# Replacements in a minibinder against LSm8

The target is the eukaryotic U6 snRNA-associated Sm-like protein LSm8.

Target sequence: MLLSELISVITNDGRNIVGILKGFDQATNIILDESHERVYSTKEGVQQIVLGLYIIRGDNISIVGELDEDLEARLDLTELRAHPLKPVIH

Starting binder sequence: GTLEVDGKTLSFKYREAKSPNELPYLEFETFEGKKGRRYDANIFIDEADGESSFIVQYRRNDSDSWTLYPPVDSLENAKKYLDLIINQ

Every structure and effect described here comes from a computed prediction, not a measurement.

## Round 1: Y69W+P71I+Y81M+Q88N

The Y69W+P71I+Y81M+Q88N variant is predicted to bind less tightly than the parent (the best design so far, here the starting binder), and is dropped. Binder Y69 donates a hydrogen bond to target D68; W69 loses it and rests against target L71 and L75. Binder I71 keeps the proline's contacts with target Y40 and L85 and also reaches I10 and A82. Binder M81 stays marginal, while N88 meets target L71. Elsewhere, the hydrogen bond to target N12 and the packing against target V88 disappear, which may outweigh the gains.

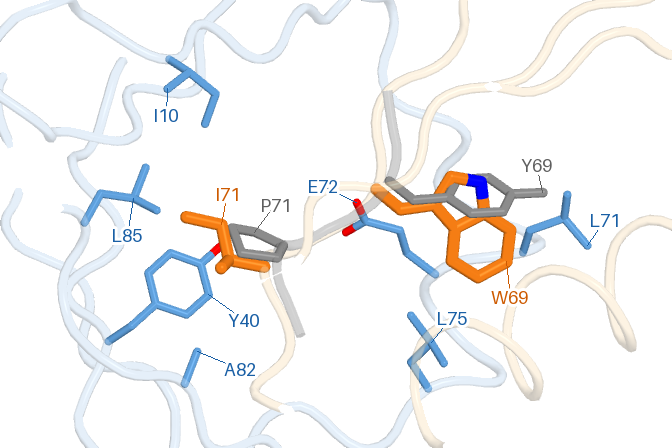
P71I and Y69W near target Y40, L71, L75 and L85, with old side chains in gray, new ones in orange and target residues in blue. Here and below, any dashes link polar atoms that lie close in one sampled model; the discussion ignores those that don't recur across predictions.

## Round 2: F44L+E51H+L68K

In the F44L+E51H+L68K variant, predicted binding is far weaker than in the parent, and no reliable complex emerges. The parent's L68 lies against target S8, I63 and G65 while its backbone pairs with target E66. Binder F44 also covers target I63, and binder E51 hydrogen-bonds to target H83. Burying lysine on a largely nonpolar strand surface is a plausible cost, though the other replacements may contribute.

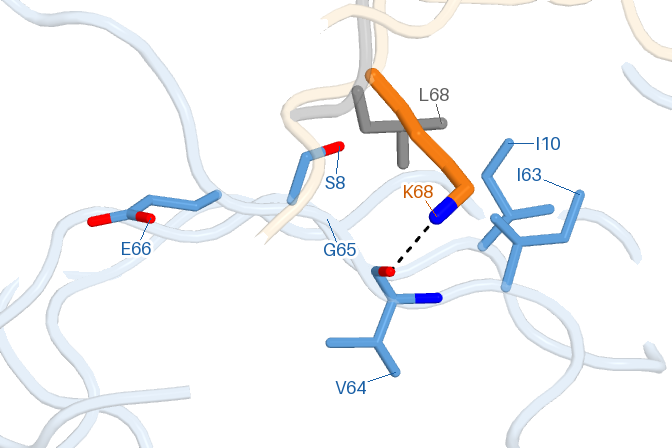
L68K beside target S8, I10, I63, G65 and E66.

## Round 3: E22Q+E51V+S53R+L68K

The prediction for E22Q+E51V+S53R+L68K is much poorer binding, again without a trustworthy placement. L68K recurs, adding to the suspicion against it. However, the variant also replaces binder E51 and S53, which hydrogen-bond to the side chain and backbone of target H83. Binder E22 only skims the target in the parent.

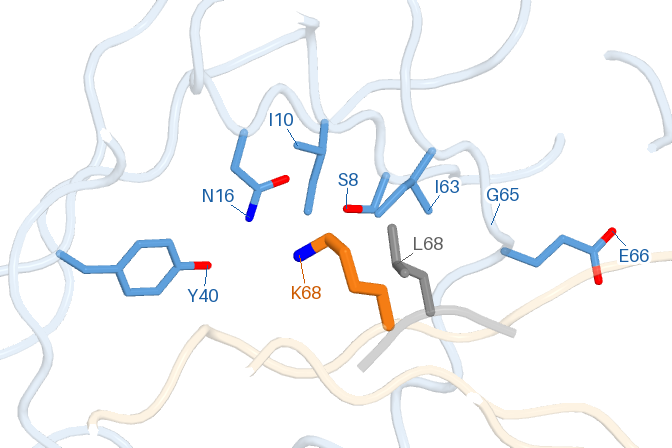
L68K with target S8, I10, N16, Y40 and I63.

## Round 4: E22H+E51L+T67Y+D73A

Carrying E22H+E51L+T67Y+D73A, the binder is expected to bind worse than the parent. Binder L51 still touches target H83 but has no polar group to bond with it, and the short A73 largely lets go of target R81 and A82. Binder Y67 adds contact with target E66, while H22 remains peripheral. A looser hold on the target's R81–H83 loop may account for the decline.

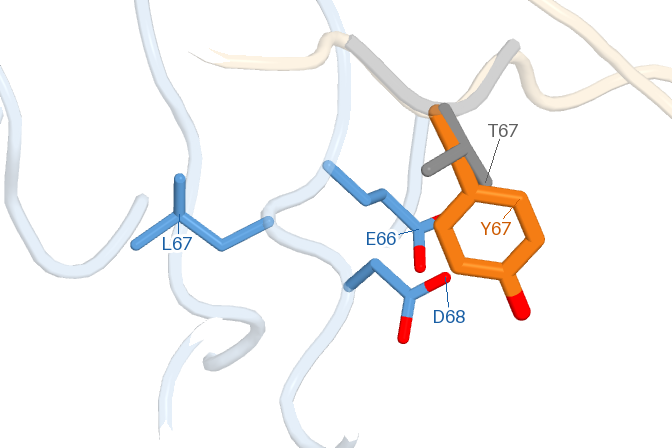
T67Y alongside target E66, L67 and D68.

## Round 5: F44V+L68D

Against the parent, F44V+L68D loses heavily on predicted binding, and its position on the target is uncertain. Both original side chains cover target I63. Valine has less reach than phenylalanine, and aspartate is costly to remove from water, so the pair probably undermines the same hydrophobic patch.

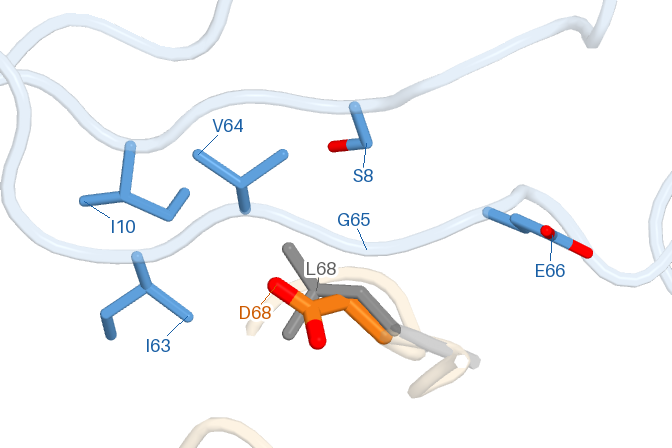
L68D, laid onto the parent's pose, near target S8, I63, G65 and E66.

## Round 6: N21L+F44L+S53F+T67R

The N21L+F44L+S53F+T67R variant is modelled as binding far less tightly than the parent. With no dependable structure, only the old contacts offer clues. Leucine and phenylalanine cannot reproduce the side-chain hydrogen bonds from binder N21 to target N12 and from binder S53 to the target H83 backbone. The aromatic ring over target I63 also goes.

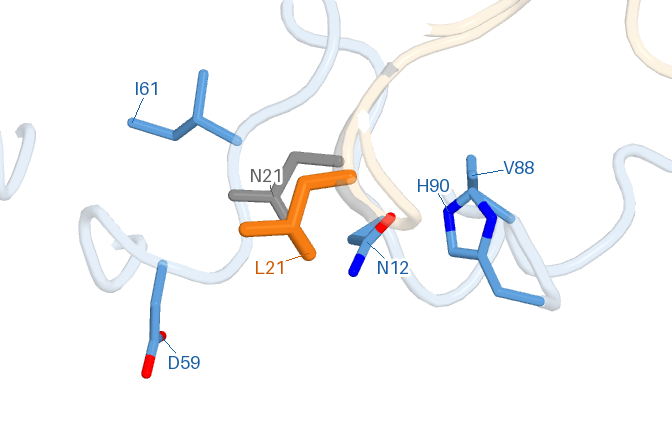
N21L, superimposed on the parent's pose, near target N12, D59 and I61.

## Round 7: E51R+Y69K+D73K

In the E51R+Y69K+D73K variant, the computed association is much weaker than in the parent, with no settled binding geometry. Binder E51 and D73 normally sit by target H83 and R81, respectively. Making both positive could repel this basic loop, while Y69K removes the ring that lies against target D68 and L71.

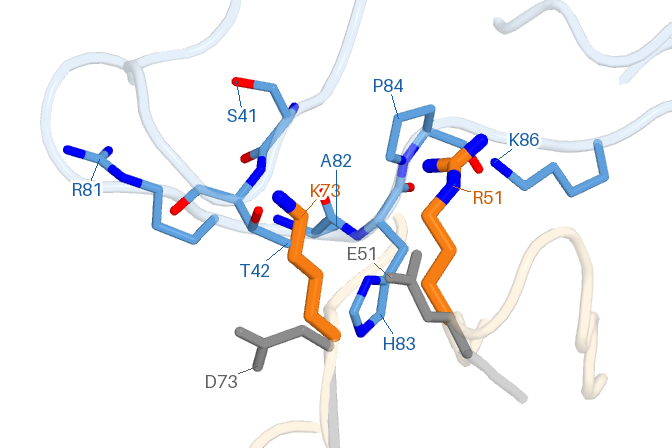
D73K and E51R, laid onto the parent's pose, near target R81, H83 and K86.

## Round 8: N21Y+Q88Y

For N21Y+Q88Y, the predicted result is poorer binding. Binder Y21 meets target I89 but gives up the asparagine's hydrogen bond to target N12 and its backbone bond to target S62. Binder Y88 gains a hydrogen bond to target D68, apparently too little compensation when packing against target R81 and L85 also thins.

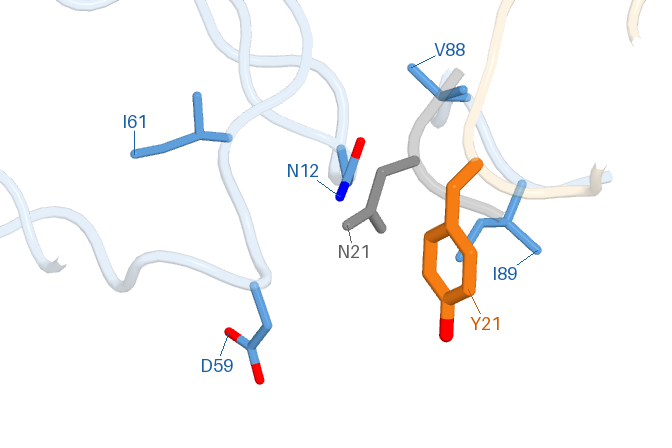
N21Y among target N12, I61, V88 and I89.

## Round 9: I55V+D73L

With I55V+D73L, the binder is predicted to bind worse than the parent. Binder I55 covers target I10 and I63, whereas valine, a carbon smaller, only grazes I63. Binder L73 keeps target R81 and A82 and adds H83. The contacts suggest that lost packing at binder position 55 is the cost, although neither replacement is tested alone.

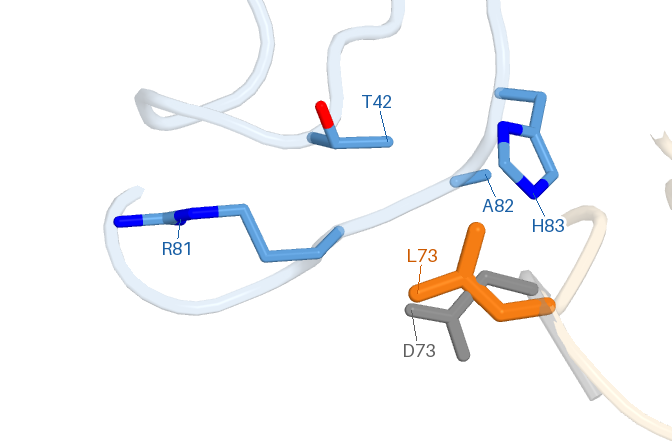
D73L beside target T42, R81, A82 and H83.

## Round 10: D46N+Y69L

Against the parent, D46N+Y69L wins on predicted binding, and both replacements are carried forward. Binder N46 preserves the hydrogen bond to the target K86 backbone, and its packing shifts from target L85 to K86. A neutral amide may be cheaper to bury here than a carboxylate.

Binder L69 keeps contact with target L71, while binder Y58 takes over hydrogen bonding to target D68. That bond also appears in rounds 1, 4 and 8, so it cannot ensure a gain. Binder P70 additionally reaches target E72 and L77.

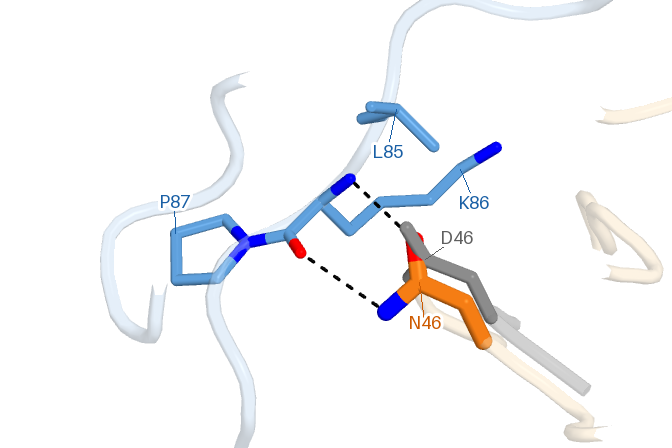
D46N next to target L85, K86 and P87.

## Round 11: P20I+F44W+S53M+Y58R

The P20I+F44W+S53M+Y58R variant is expected to bind less tightly than its new parent. Binder W44 still covers target I63, and I20 stays at the margin. Binder M53 trades a hydrogen bond to target K86 for packing against target L85. Binder R58 forms a salt bridge with target D68 but lacks the tyrosine's contact with target L71. These trades, or the lost backbone bond from binder N21 to target S62, could explain the drop.

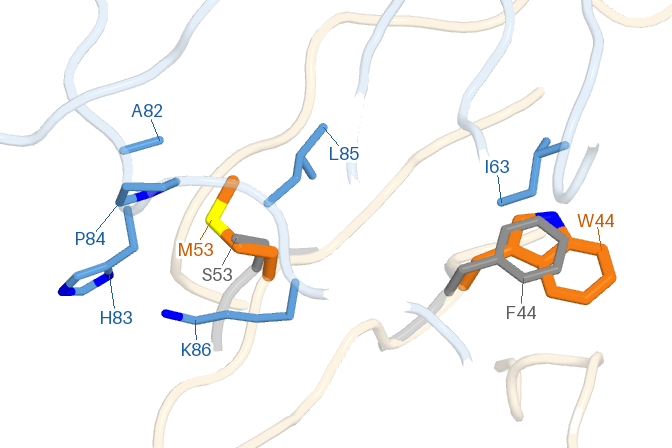
S53M and F44W with target I63, H83, L85 and K86.

## Round 12: S52A+T67V+D73M

In the S52A+T67V+D73M variant, modelled binding is stronger than in the parent, and all three replacements are kept. Binder M73 stretches along target R81, A82 and H83, where the parent's aspartate meets only A82. A flexible, uncharged chain seems to suit this loop, though leucine makes similar contacts in the losing pair of round 9. Binder A52 and V67 only brush the target, so contacts say little about their share.

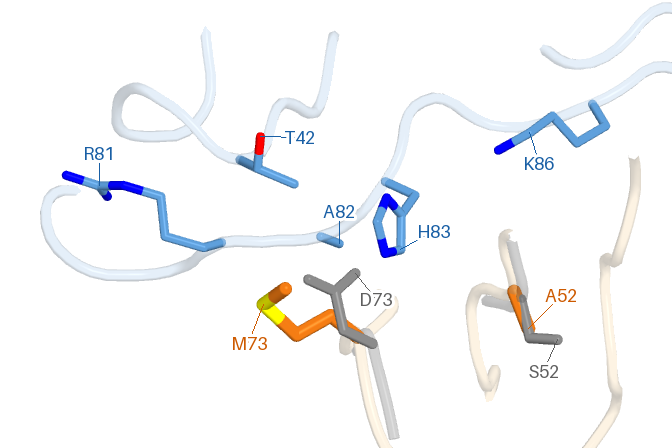
D73M and S52A near target R81, A82, H83 and K86.

## Round 13: V67A+L68R+P71Y

The computed outcome for V67A+L68R+P71Y is much poorer binding, with no convincing docked arrangement. Arginine introduces charge where binder L68 covers target I10 and I63, echoing the lysine and aspartate variants. Tyrosine may also crowd the space that binder P71 fills by target Y40 and L85.

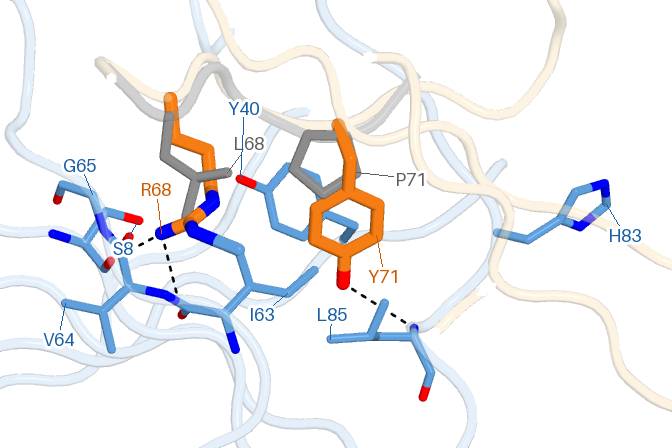
L68R and P71Y with target S8, Y40, I63 and L85.

## Round 14: N46W+W66L+M73D

Carrying N46W+W66L+M73D, the binder is predicted to bind far worse than the parent. Binder W46 touches a broad area including target I10, N12, S62 and V88, and binder L66 retains its backbone pairing. Yet hydrogen bonds to target S62 and the H83 backbone vanish, as does the salt bridge from binder E51 to target K86, although binder D49 forms another. The bulky indole may displace its neighbours. Binder D73 also surrenders target R81 and A82.

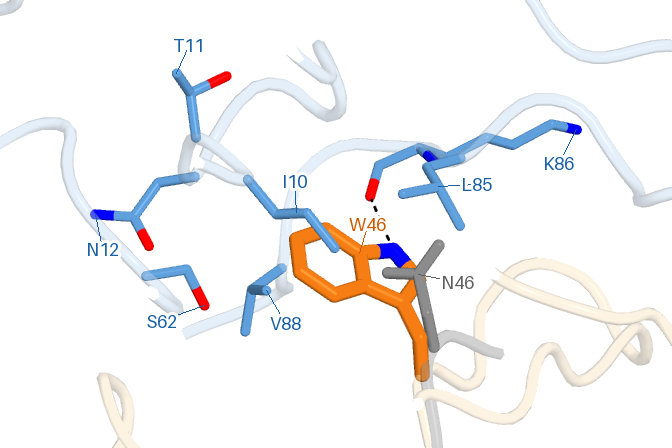
N46W among target I10, N12, S62, L85, K86 and V88.

## Round 15: P20I+W66H+P70T

Against the parent, P20I+W66H+P70T loses by a wide margin in predicted binding. Binder P70 nestles among target Y40, E72, L75, L77 and L80. Threonine adds hydrogen bonds to target R38 and E72 but leaves L75 and L77, suggesting that polar bonds substitute poorly for this packing. Binder I20 gains contact with target H90. Binder H66 keeps the backbone pairing, so any cost of removing the tryptophan is not evident in its contacts.

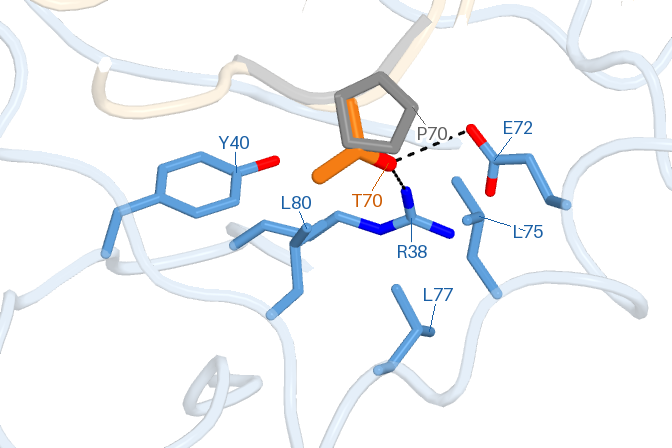
P70T surrounded by target R38, Y40, E72, L75, L77 and L80.

## Round 16: A48E+D62K+D64N+Y81V

The A48E+D62K+D64N+Y81V variant is predicted to bind more tightly than the parent, and is kept. Binder E48 lies against target K86, as alanine does, and may add favorable electrostatics. Binder K62 and N64 make no lasting target contact, while V81 withdraws from target L75. Meanwhile, binder L84 reaches target R74, and binder M73 gains a backbone hydrogen bond with target R81. The interface may settle differently, but the contacts single out no replacement.

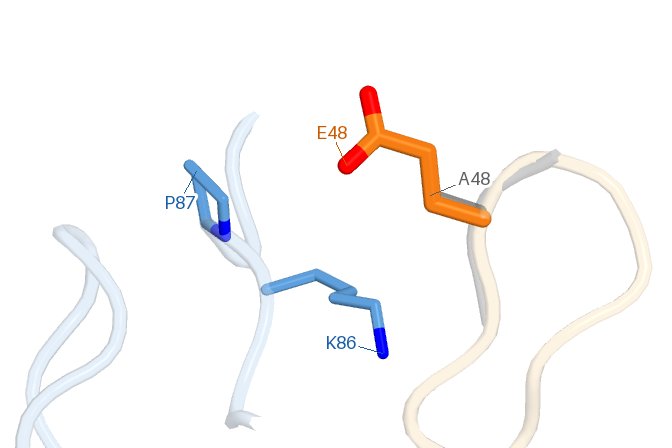
A48E beside target K86 and P87.

## D46N+A48E+S52A+D62K+D64N+T67V+Y69L+D73M+Y81V

The best design combines rounds 10, 12 and 16. Its interface is confidently modelled, and its predicted binding is far better than the starting binder's.

Final sequence: GTLEVDGKTLSFKYREAKSPNELPYLEFETFEGKKGRRYDANIFINEEDGEASFIVQYRRNKSNSWVLLPPVMSLENAKKVLDLIINQ

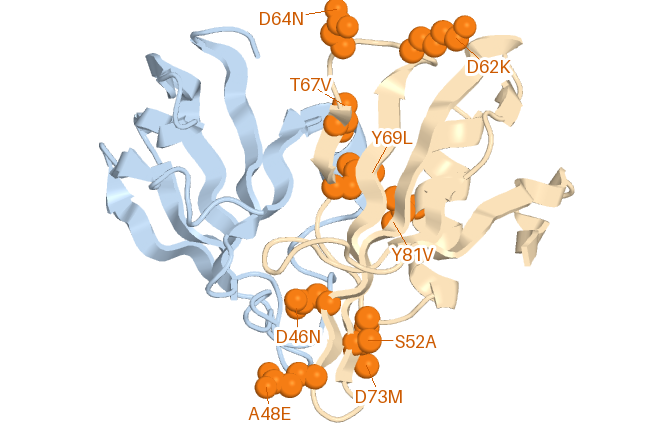
The whole final complex, with the target in pale blue, the binder in pale orange and side chains that differ from the start as orange spheres.

## What the predictions favor against LSm8

Because replacements always come in groups, preferences at single positions are inferences. The predictions favor a binder strand whose backbone, at positions 66 and 68, pairs with target E66, with hydrophobic F44, I55 and L68 covering target I10 and I63. Next to it, binder L69, P70, P71 and L84 supply nonpolar packing against target Y40 and the leucine-rich helix and loop, while binder Y58 hydrogen-bonds to target D68.

Along the target's R81–K86 loop, they favor a long, uncharged side chain at binder position 73, small hydrogen-bonding ones at 46 and 53, and acidic ones at 48 and 51. Asparagine is retained at binder position 21, whose backbone bonds to target S62.

The clearest thing to avoid is charge at binder position 68, which always accompanies a large predicted loss. The predictions also disfavor variants that shrink binder positions 44 or 55, enlarge 46 or 53, or replace the prolines at 70 and 71, even when new contacts appear.